# Mutations in a minibinder designed against a putative zinc protease domain

The target is a putative ATP-dependent zinc protease domain-containing protein from Desulfuromonadia.

Target sequence: MKKNKNSLLVDVGWCEWVSFPALKIPAIEAEIINEARQSILYIFDYSTFKEGEDLMISFGVHPIQKTDEVEVYSVVPVTTRRLLNIPDGGREWCYVIETEMRIGSMKKNIELTLVKHDSTLFRLQLAPKTIKSLVRLNPQKSYLTGQILNNYIPSIACNEV

Starting 63-residue binder: SDDDREEIMIMLAWMMQTMAHLRAMLRSMSGRSDRSARRFLRRMLSRLRSKMQRLIMMLRRRQ

Here is the predicted structure of the unmutated complex.
């Protein structure tokens, strides 16, 4: 017998597809890391500049895990800088942005710390507190919100430009 | 293989969308204080165009 009530929480696995419309990222795989204090988007390059009083950041992301061929670029305001601890005891200043994340049917404005790194398996790592109030995490499953990649580009093969 | 060809076509479609976004970003930027941002985005556009050409050539070889 299925629940007839609307759930306030969305079931998610330890990894899911998400999107960032304002960053022009239609799909990217996220890993949910229990020990993470910050949600991190790994970027491959960036440049900063001023627009009036606002500090802006231009950056590039590889949204597909298997390849560096696909690149997505964004220009957004910087919210702040954050000093990140790294495992070997060092520290590094990183820019922080705010943007809308979509996961399943849910939308939420989140903070992302941008870390320049050439290769990680998951380019997006989510801290539990980023999503805690909106999701129920099942660490034994994955992709409970669906396989989003094919939904974003199924019609492209038909265009053959 | 057919899977490889389809994967390349999907990547090209994403890259075409990225090209459109990069061009739109460049058009929307006012000139003066964002010269370095325009240079960065133009460099990224050039990179992406080169990658697309390489993938197109790979696609033709797999015919």
């Amino acid at each position: 017998m299925k629940k007839n009530k609307n759930s306030l929480l969305v079931d998610v696995g330890w990894c899911e597809w998400v999107s960032f419309p304002a960053l022009k990222i239609p799909a990217i795989e996220a890993e949910i890391i229990n020990e993470a204090r910050q949600s991190i988007l790994y970027i491959f390059d960036y440049s900063t500049f001023k627009e009036g009083e606002d500090l802006m950041i231009s950056f590039g992301v590889h949204p597909i895990q298997k390849t560096d061929e696909v690149e997505v670029y964004s220009v957004v305001p910087v919210t702040t800088r954050r000093l990140l601890n790294i495992p070997d005891g060092g520290r590094e200043w990183c820019y922080v942005i705010e943007t809308e994340m979509r996961i399943g049917s849910m939308k939420k404005n989140i903070e992302l710390t941008l870390v320049k790194h050439d290769s990680t398996l998951f380019r997006l790592q989510l801290a539990p507190k980023t999503i805690k109030s909106l999701v129920r995490l099942n660490p034994q499953k994955s992709y409970l919100t669906g396989q989003i990649l094919n939904n974003y580009i199924p019609s492209i093969a038909c265009n053959e430009v | 293989s057919d899977d490889d060809r389809e994967e390349i076509m999907i990547m090209l479609a994403w890259m075409m969308q990225t090209m459109a976004h990069l061009r739109a970003m460049l058009r929307s930027m006012s000139g003066r204080s964002d010269r370095s941002a325009r240079r960065f985005l133009r460099r990224m556009l050039s990179r992406l165009r080169s990658k697309m050409q390489r993938l197109i050539m790979m696609l033709r070889r797999r015919q």

The binder's two helices lie across target strands spanning F44–F49, S58–G60 and V72–V75. The site extends to the target loop from H62 to E71, which includes the acidic D68, E69 and E71, and to loops around target K24, P26 and I153. All structures and outcomes here come from computation, and none is confirmed by experiment.

Each mutant is built from and compared with the working design, the best one up to that point. Mutations are always in the binder, and target residues are identified as such.

## L22→Q, K51→L and L55→R

L22 lies against target Y73, while L55 has no steady partner. K51 forms a salt bridge with target E71, touches E69 and hydrogen-bonds to the D68 backbone. The mutant is a poorer predicted binder and is set aside. It has no reliable pose, but leucine cannot reproduce lysine's polar bonds, and glutamine may be a weaker partner for the tyrosine ring.

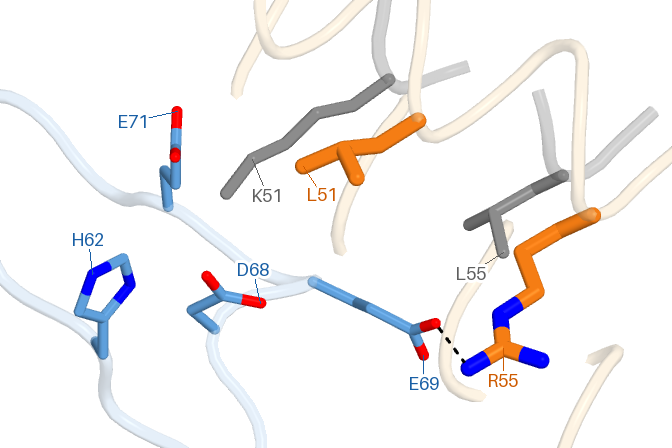
K51→L and L55→R near target D68, E69 and E71, with old side chains in gray, new ones in orange and target residues in blue. These views use one predicted model apiece and draw its polar contacts as dashes; the text counts only contacts that most of the models share.

## H21→S, F40→Y and R54→H

H21 touches target K24, and R54 pairs with target E69. F40 rests on a broad patch formed by target D45, Y46, S47, S58 and F59. Predicted affinity is lower, and the mutant cannot be placed with confidence. Histidine probably gives up the salt bridge, and the tyrosine hydroxyl may fit the patch poorly.

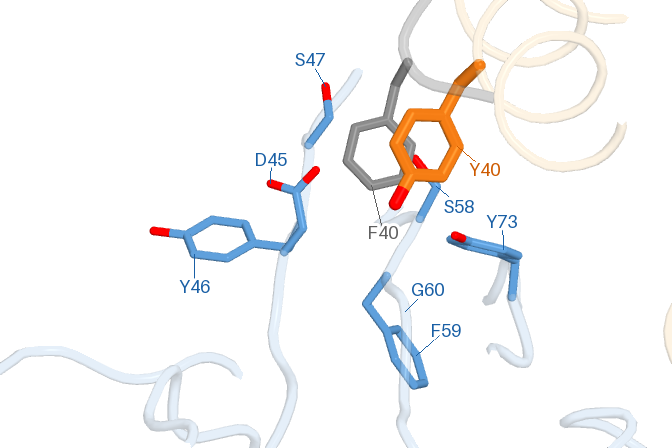
F40→Y beside target D45, Y46, S47, S58 and F59.

## M11→V, T18→F and L55→H

M11 contacts target E69 and V70, and L55 has no regular contact. T18 touches target Y73 and hydrogen-bonds to the E71 backbone. This mutant is predicted to bind more weakly, and its position is uncertain. Phenylalanine cannot make that hydrogen bond and may be too large so near the target's main chain.

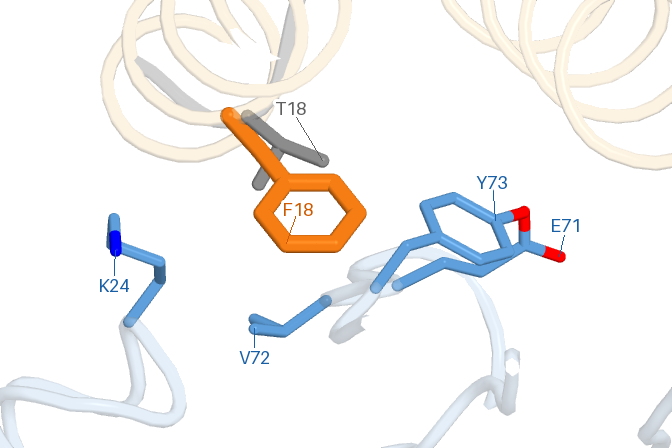
T18→F, overlaid on the working design's pose, near target E71, V72 and Y73.

## I10→L, M16→L and K51→E

I10 and M16 touch target I153 and V161, respectively, and K51 faces the acidic loop. The result is a poorer predicted binder with no dependable pose. The two leucines are conservative changes, so the likelier cause is the negative charge introduced beside target D68, E69 and E71.

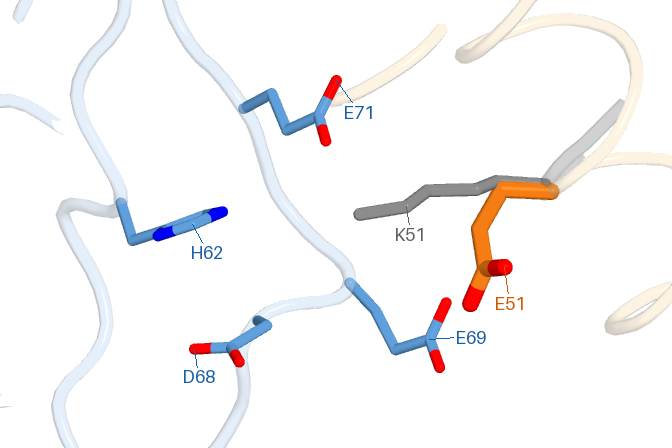
K51→E, overlaid on the working design's pose, near target D68, E69 and E71.

## A37→N, F40→Y and R54→I

A37 sits against target F49, F40 covers the neighboring strands, and R54 bridges to target E69. Predicted affinity is lower, again without a trustworthy pose. Isoleucine removes a charge pair, while the other mutations add polar groups at packing positions. Any of these could be responsible.

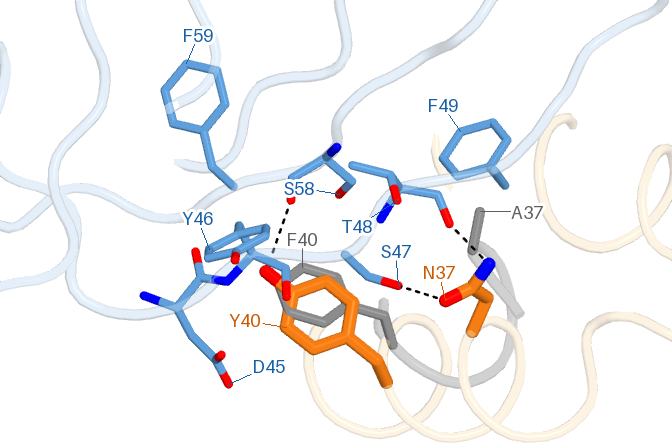
F40→Y and A37→N near target Y46, S47, F49 and F59.

## M9→N, A13→D and L22→F

These first-helix residues touch target A157, I156 and Y73, respectively. The mutant is predicted to bind more weakly, so the starting sequence remains the working design. No clear pose emerges. Asparagine and aspartate may be poor matches for nonpolar neighbors, and both tend to destabilize the middle of a helix.

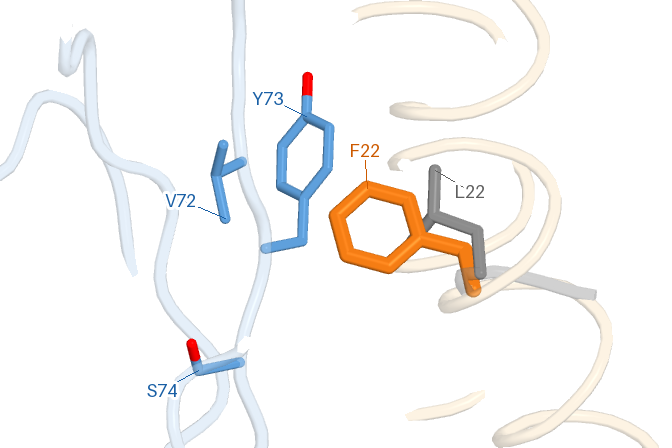
L22→F, overlaid on the working design's pose, near target V72, Y73 and S74.

## M11→Y, T18→S and H21→F

M11 meets target E69 and V70, T18 bonds to the target E71 backbone, and H21 touches target K24. The mutant is a far better predicted binder and becomes the working design.

Y11 lies against target I64 and V70, and S18 hydrogen-bonds to the target Y73 backbone. F21 keeps the contact with target K24 and extends to S74 and V75. Elsewhere, L48 gains target E71 and Y73, although A13, W14 and M25 each lose a contact. A smaller residue at 18 may let the helix settle while the rings cover more nonpolar surface, but the individual contributions are unresolved.

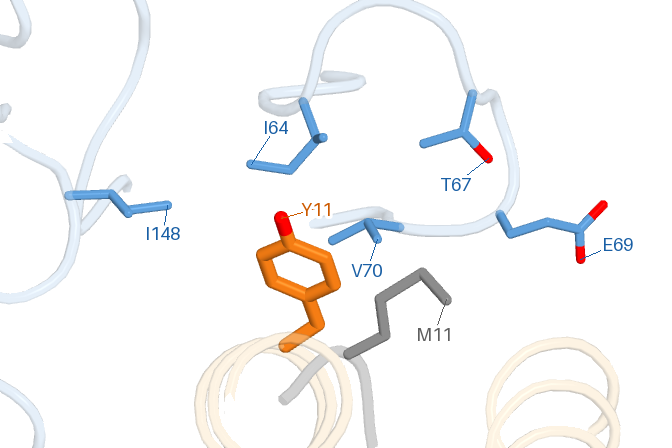
M11→Y near target I64, E69 and V70.

## Y11→W, M15→H and R43→N

Y11 touches target I64 and V70, M15 also touches V70, and R43 pairs with target D45. Predicted affinity is much lower, and the mutant is dropped. W11 trades target I64 for E69, and N43 loses the salt bridge. H15 gains a bond to the target E71 backbone, but S18 loses its own hydrogen bond. The bulkier ring at 11 may disturb the seating of the helix.

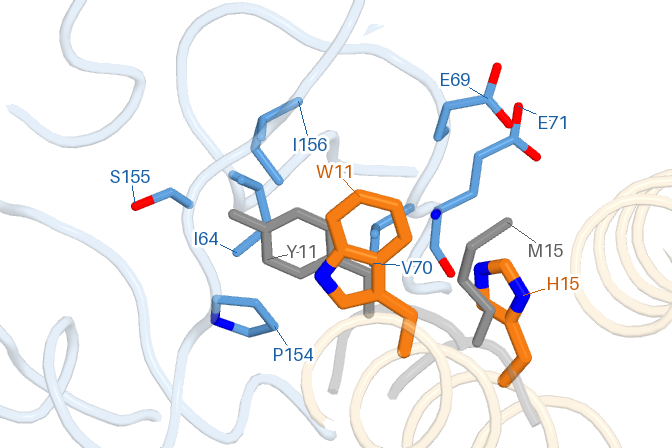
Y11→W and M15→H near target I64, E69, V70 and E71.

## Y11→M, S18→T and S30→A

Two starting residues return, replacing Y11 beside target I64 and V70 and S18 at the target Y73 backbone. S30, in the binder's loop, has no stable contact. The mutant is predicted to bind far more weakly and is not kept.

M11 touches target V70 and P154, and A30 remains free. T18 presses against target V72 and Y73 without the hydrogen bond, and L48 loses both its partners. Threonine's extra methyl group may hinder a close approach, though it is not tested alone.

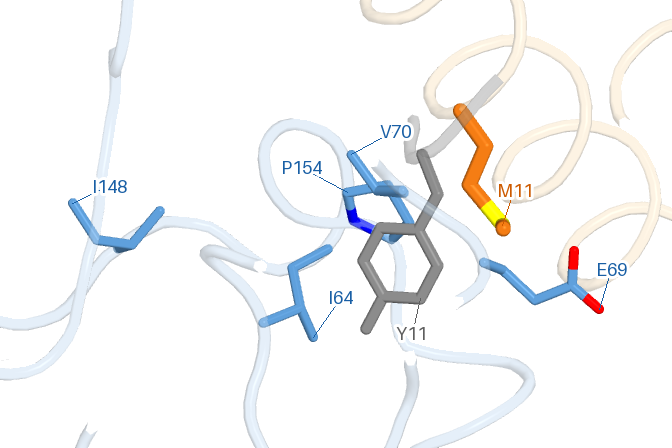
Y11→M near target I64, V70 and P154.

## W14→L, M15→N and M44→G

W14 spans target P26, A27, P63, I64 and I153. M15 lies against target V70, and M44 against target Y73. With these smaller side chains the mutant is predicted to bind more tightly, and it becomes the working design.

The pose shifts. L14 meets target P26, V70 and Y152, N15 hydrogen-bonds to the backbone of target E69 and E71, and G44 only grazes the target. S18 moves its bond from target Y73 to the E71 backbone, I10 gains target Y152, and R43 loses its salt bridge. Removing bulk plausibly lets the first helix present its short polar side chains to the target's main chain.

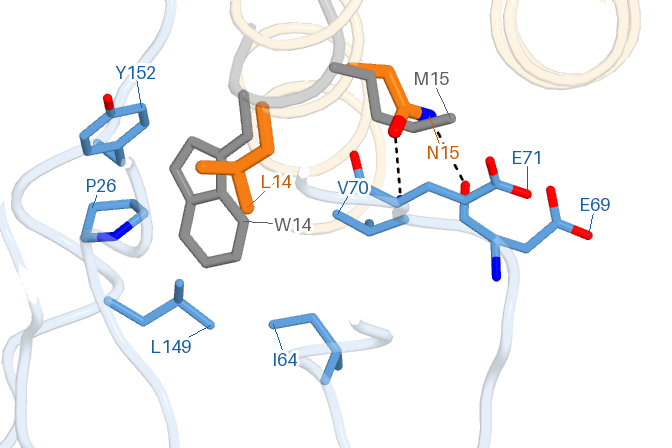
W14→L and M15→N near target P26, E69, V70, E71 and Y152.

## L12→M, A13→R and L55→E

L12 and A13 have no lasting contacts in this pose, and L55 only brushes target E69. Predicted affinity is essentially unchanged, and the working design stays. M12 remains free, and R13 skims target P154. E55 sits against the like-charged target E69 at no evident net cost, perhaps because it lies at the rim of the interface.

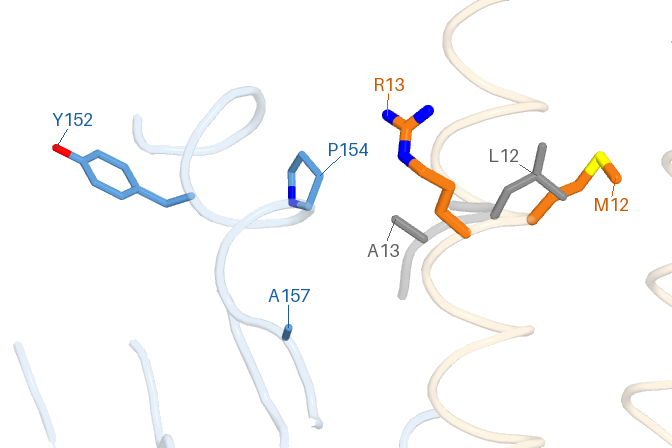
A13→R and L12→M, shown with target Y152, P154 and A157.

## Y11→M, A13→S and D34→Q

Y11 now contacts target I64, E69 and V70. A13 is free, and D34 touches target F49. The mutant is predicted to bind about as well and is not adopted. M11 keeps only target V70, S13 stays free, and Q34 preserves the F49 contact. The ring at 11 thus seems dispensable here, which points toward S18→T as the cause of the earlier loss with Y11→M, although the background differs.

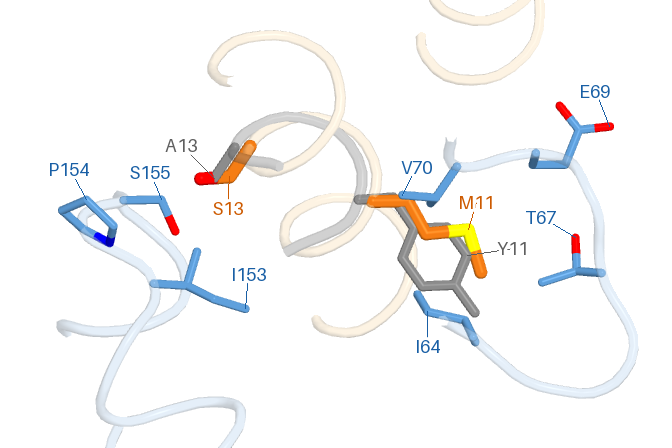
Y11→M and A13→S near target I64, E69, V70 and P154.

## R5→Y, Q17→P and D34→Y

R5 has no steady partner, Q17 hydrogen-bonds to the target K24 backbone, and D34 borders target F49. The mutant is a much poorer predicted binder, with no reliable placement. Proline is the chief suspect, because it cannot make the side-chain hydrogen bond and is likely to kink the first helix.

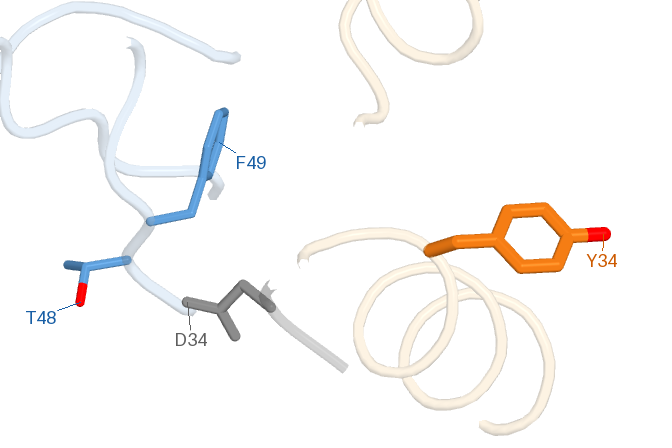
D34→Y, overlaid on the working design's pose, near target T48 and F49.

## Y11→M, M25→Q and A37→V

Y11 lies along the target loop, and M25 touches target V75. A37 contacts target F49 and bonds to target S47 through its own backbone. Predicted affinity is about the same, so the working design is retained.

M11 again touches only target V70, and Q25 makes slight contact with V75. V37 keeps the backbone bond and rests against target S47 and F49. D34 loses its contact, while R43 regains its bridge to target D45. These positions may be tolerant, or small gains and losses may cancel.

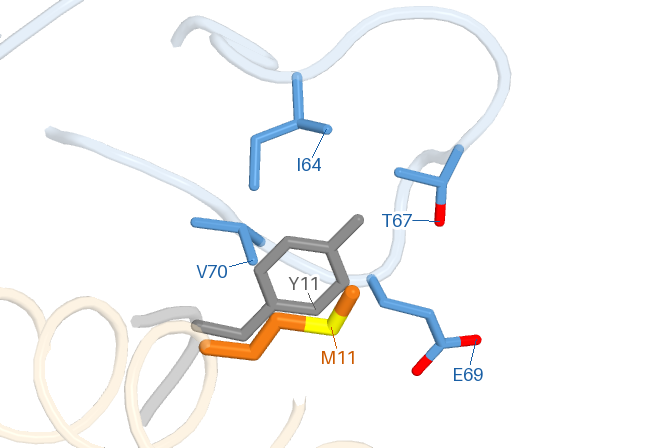
Y11→M near target I64, T67, E69 and V70.

## N15→R, L48→M and L59→G

N15 bonds to the backbone of target E69 and E71, L48 lies against target E71 and Y73, and L59 is free. This mutant is predicted to bind much more weakly. R15 forms a salt bridge with target E69 and touches V70, but both backbone bonds disappear. M48 loses target Y73, and G59 makes no contact. The new charge pair apparently fails to offset these losses, and glycine may also loosen the second helix.

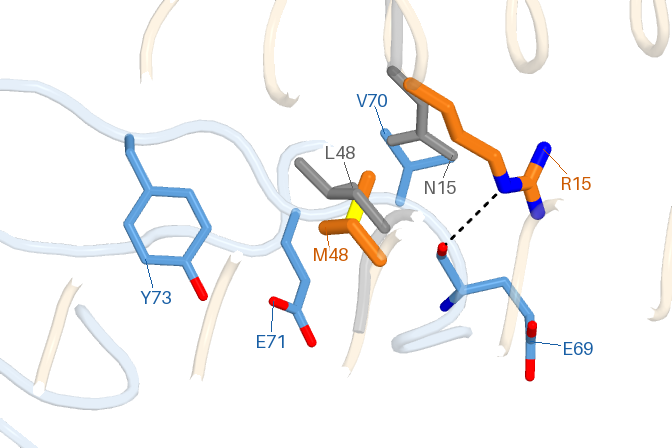
N15→R and L48→M near target E69, V70, E71 and Y73.

## A13→V, S18→W and S36→H

A13 has no steady contact, S18 bonds to the target E71 backbone, and S36 bonds to target S47. Predicted affinity is far lower. V13 stays free, and H36 hardly reaches target S47. W18 touches target K24, P26 and V72 but loses the hydrogen bond. N15 also loses its bond to target E71, and F21 loses target Y73 and S74. The large ring probably wedges the helix away from the strand.

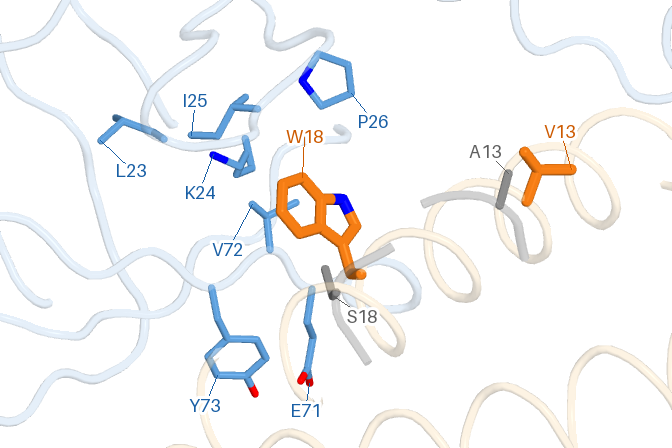
S18→W and A13→V, shown with target K24, P26, E71, V72 and Y73.

## R5→A, Q17→L and F40→Y

R5 is free, Q17 bonds to the target K24 backbone, and F40 covers its strand patch, which now includes target Y73. The mutant is a far poorer predicted binder and has no convincing pose. Leucine cannot make the hydrogen bond, and the added hydroxyl may crowd the patch. Every mutant containing F40→Y fares worse, but each carries other mutations too.

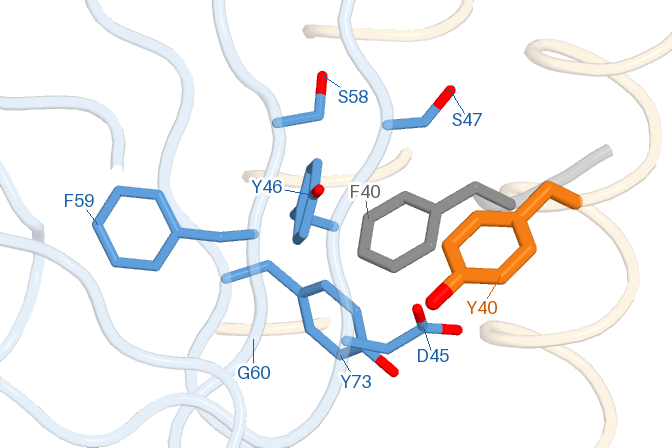
F40→Y, overlaid on the working design's pose, near target D45, Y46, S47, F59 and Y73.

## The final design

The best design carries M11→Y, W14→L, M15→N, T18→S, H21→F and M44→G. It is predicted to bind far more tightly than the starting design, with a confidently modelled interface.

Final sequence: SDDDREEIMIYLALNMQSMAFLRAMLRSMSGRSDRSARRFLRRGLSRLRSKMQRLIMMLRRRQ

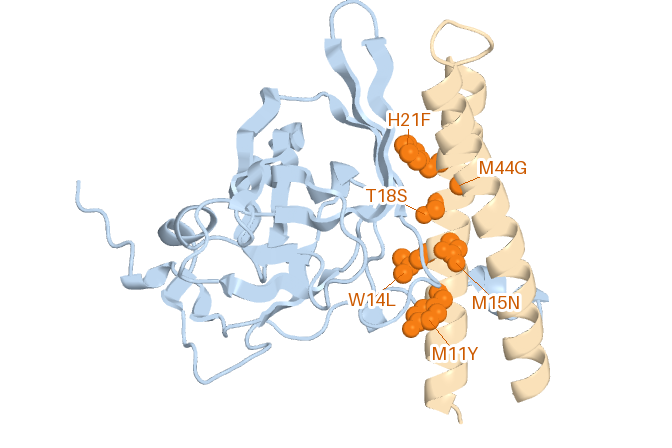
The final complex, with the target in pale blue, the binder in pale orange and side chains that differ from the start as orange spheres.

## What the predictions favor

Because the mutations come in groups, these preferences are inferences. On the first helix, the predictions favor polar side chains that reach the target's main chain: N15 and S18 at target E69 and E71, and Q17 at target K24. Nonpolar packing surrounds these bonds, with L14 against target P26, V70 and Y152, F21 across target K24 and Y73–V75, and L22 on target Y73. Position 11 accepts tyrosine or methionine beside target V70.

On the second helix, they favor phenylalanine at 40 over the strands, leucine at 48 against target E71 and Y73, and alanine or valine at 37 beside target F49. S36 bonds to target S47, while the positive R47, K51 and R54 complement target E69 and E71. Positions 12, 13 and 55 appear more forgiving in the final pose.

The changes to avoid are those associated with weaker predicted binding: anything larger than serine at 18, arginine in place of N15, proline or leucine at 17, tyrosine at 40, and loss of positive charge at 51 or 54.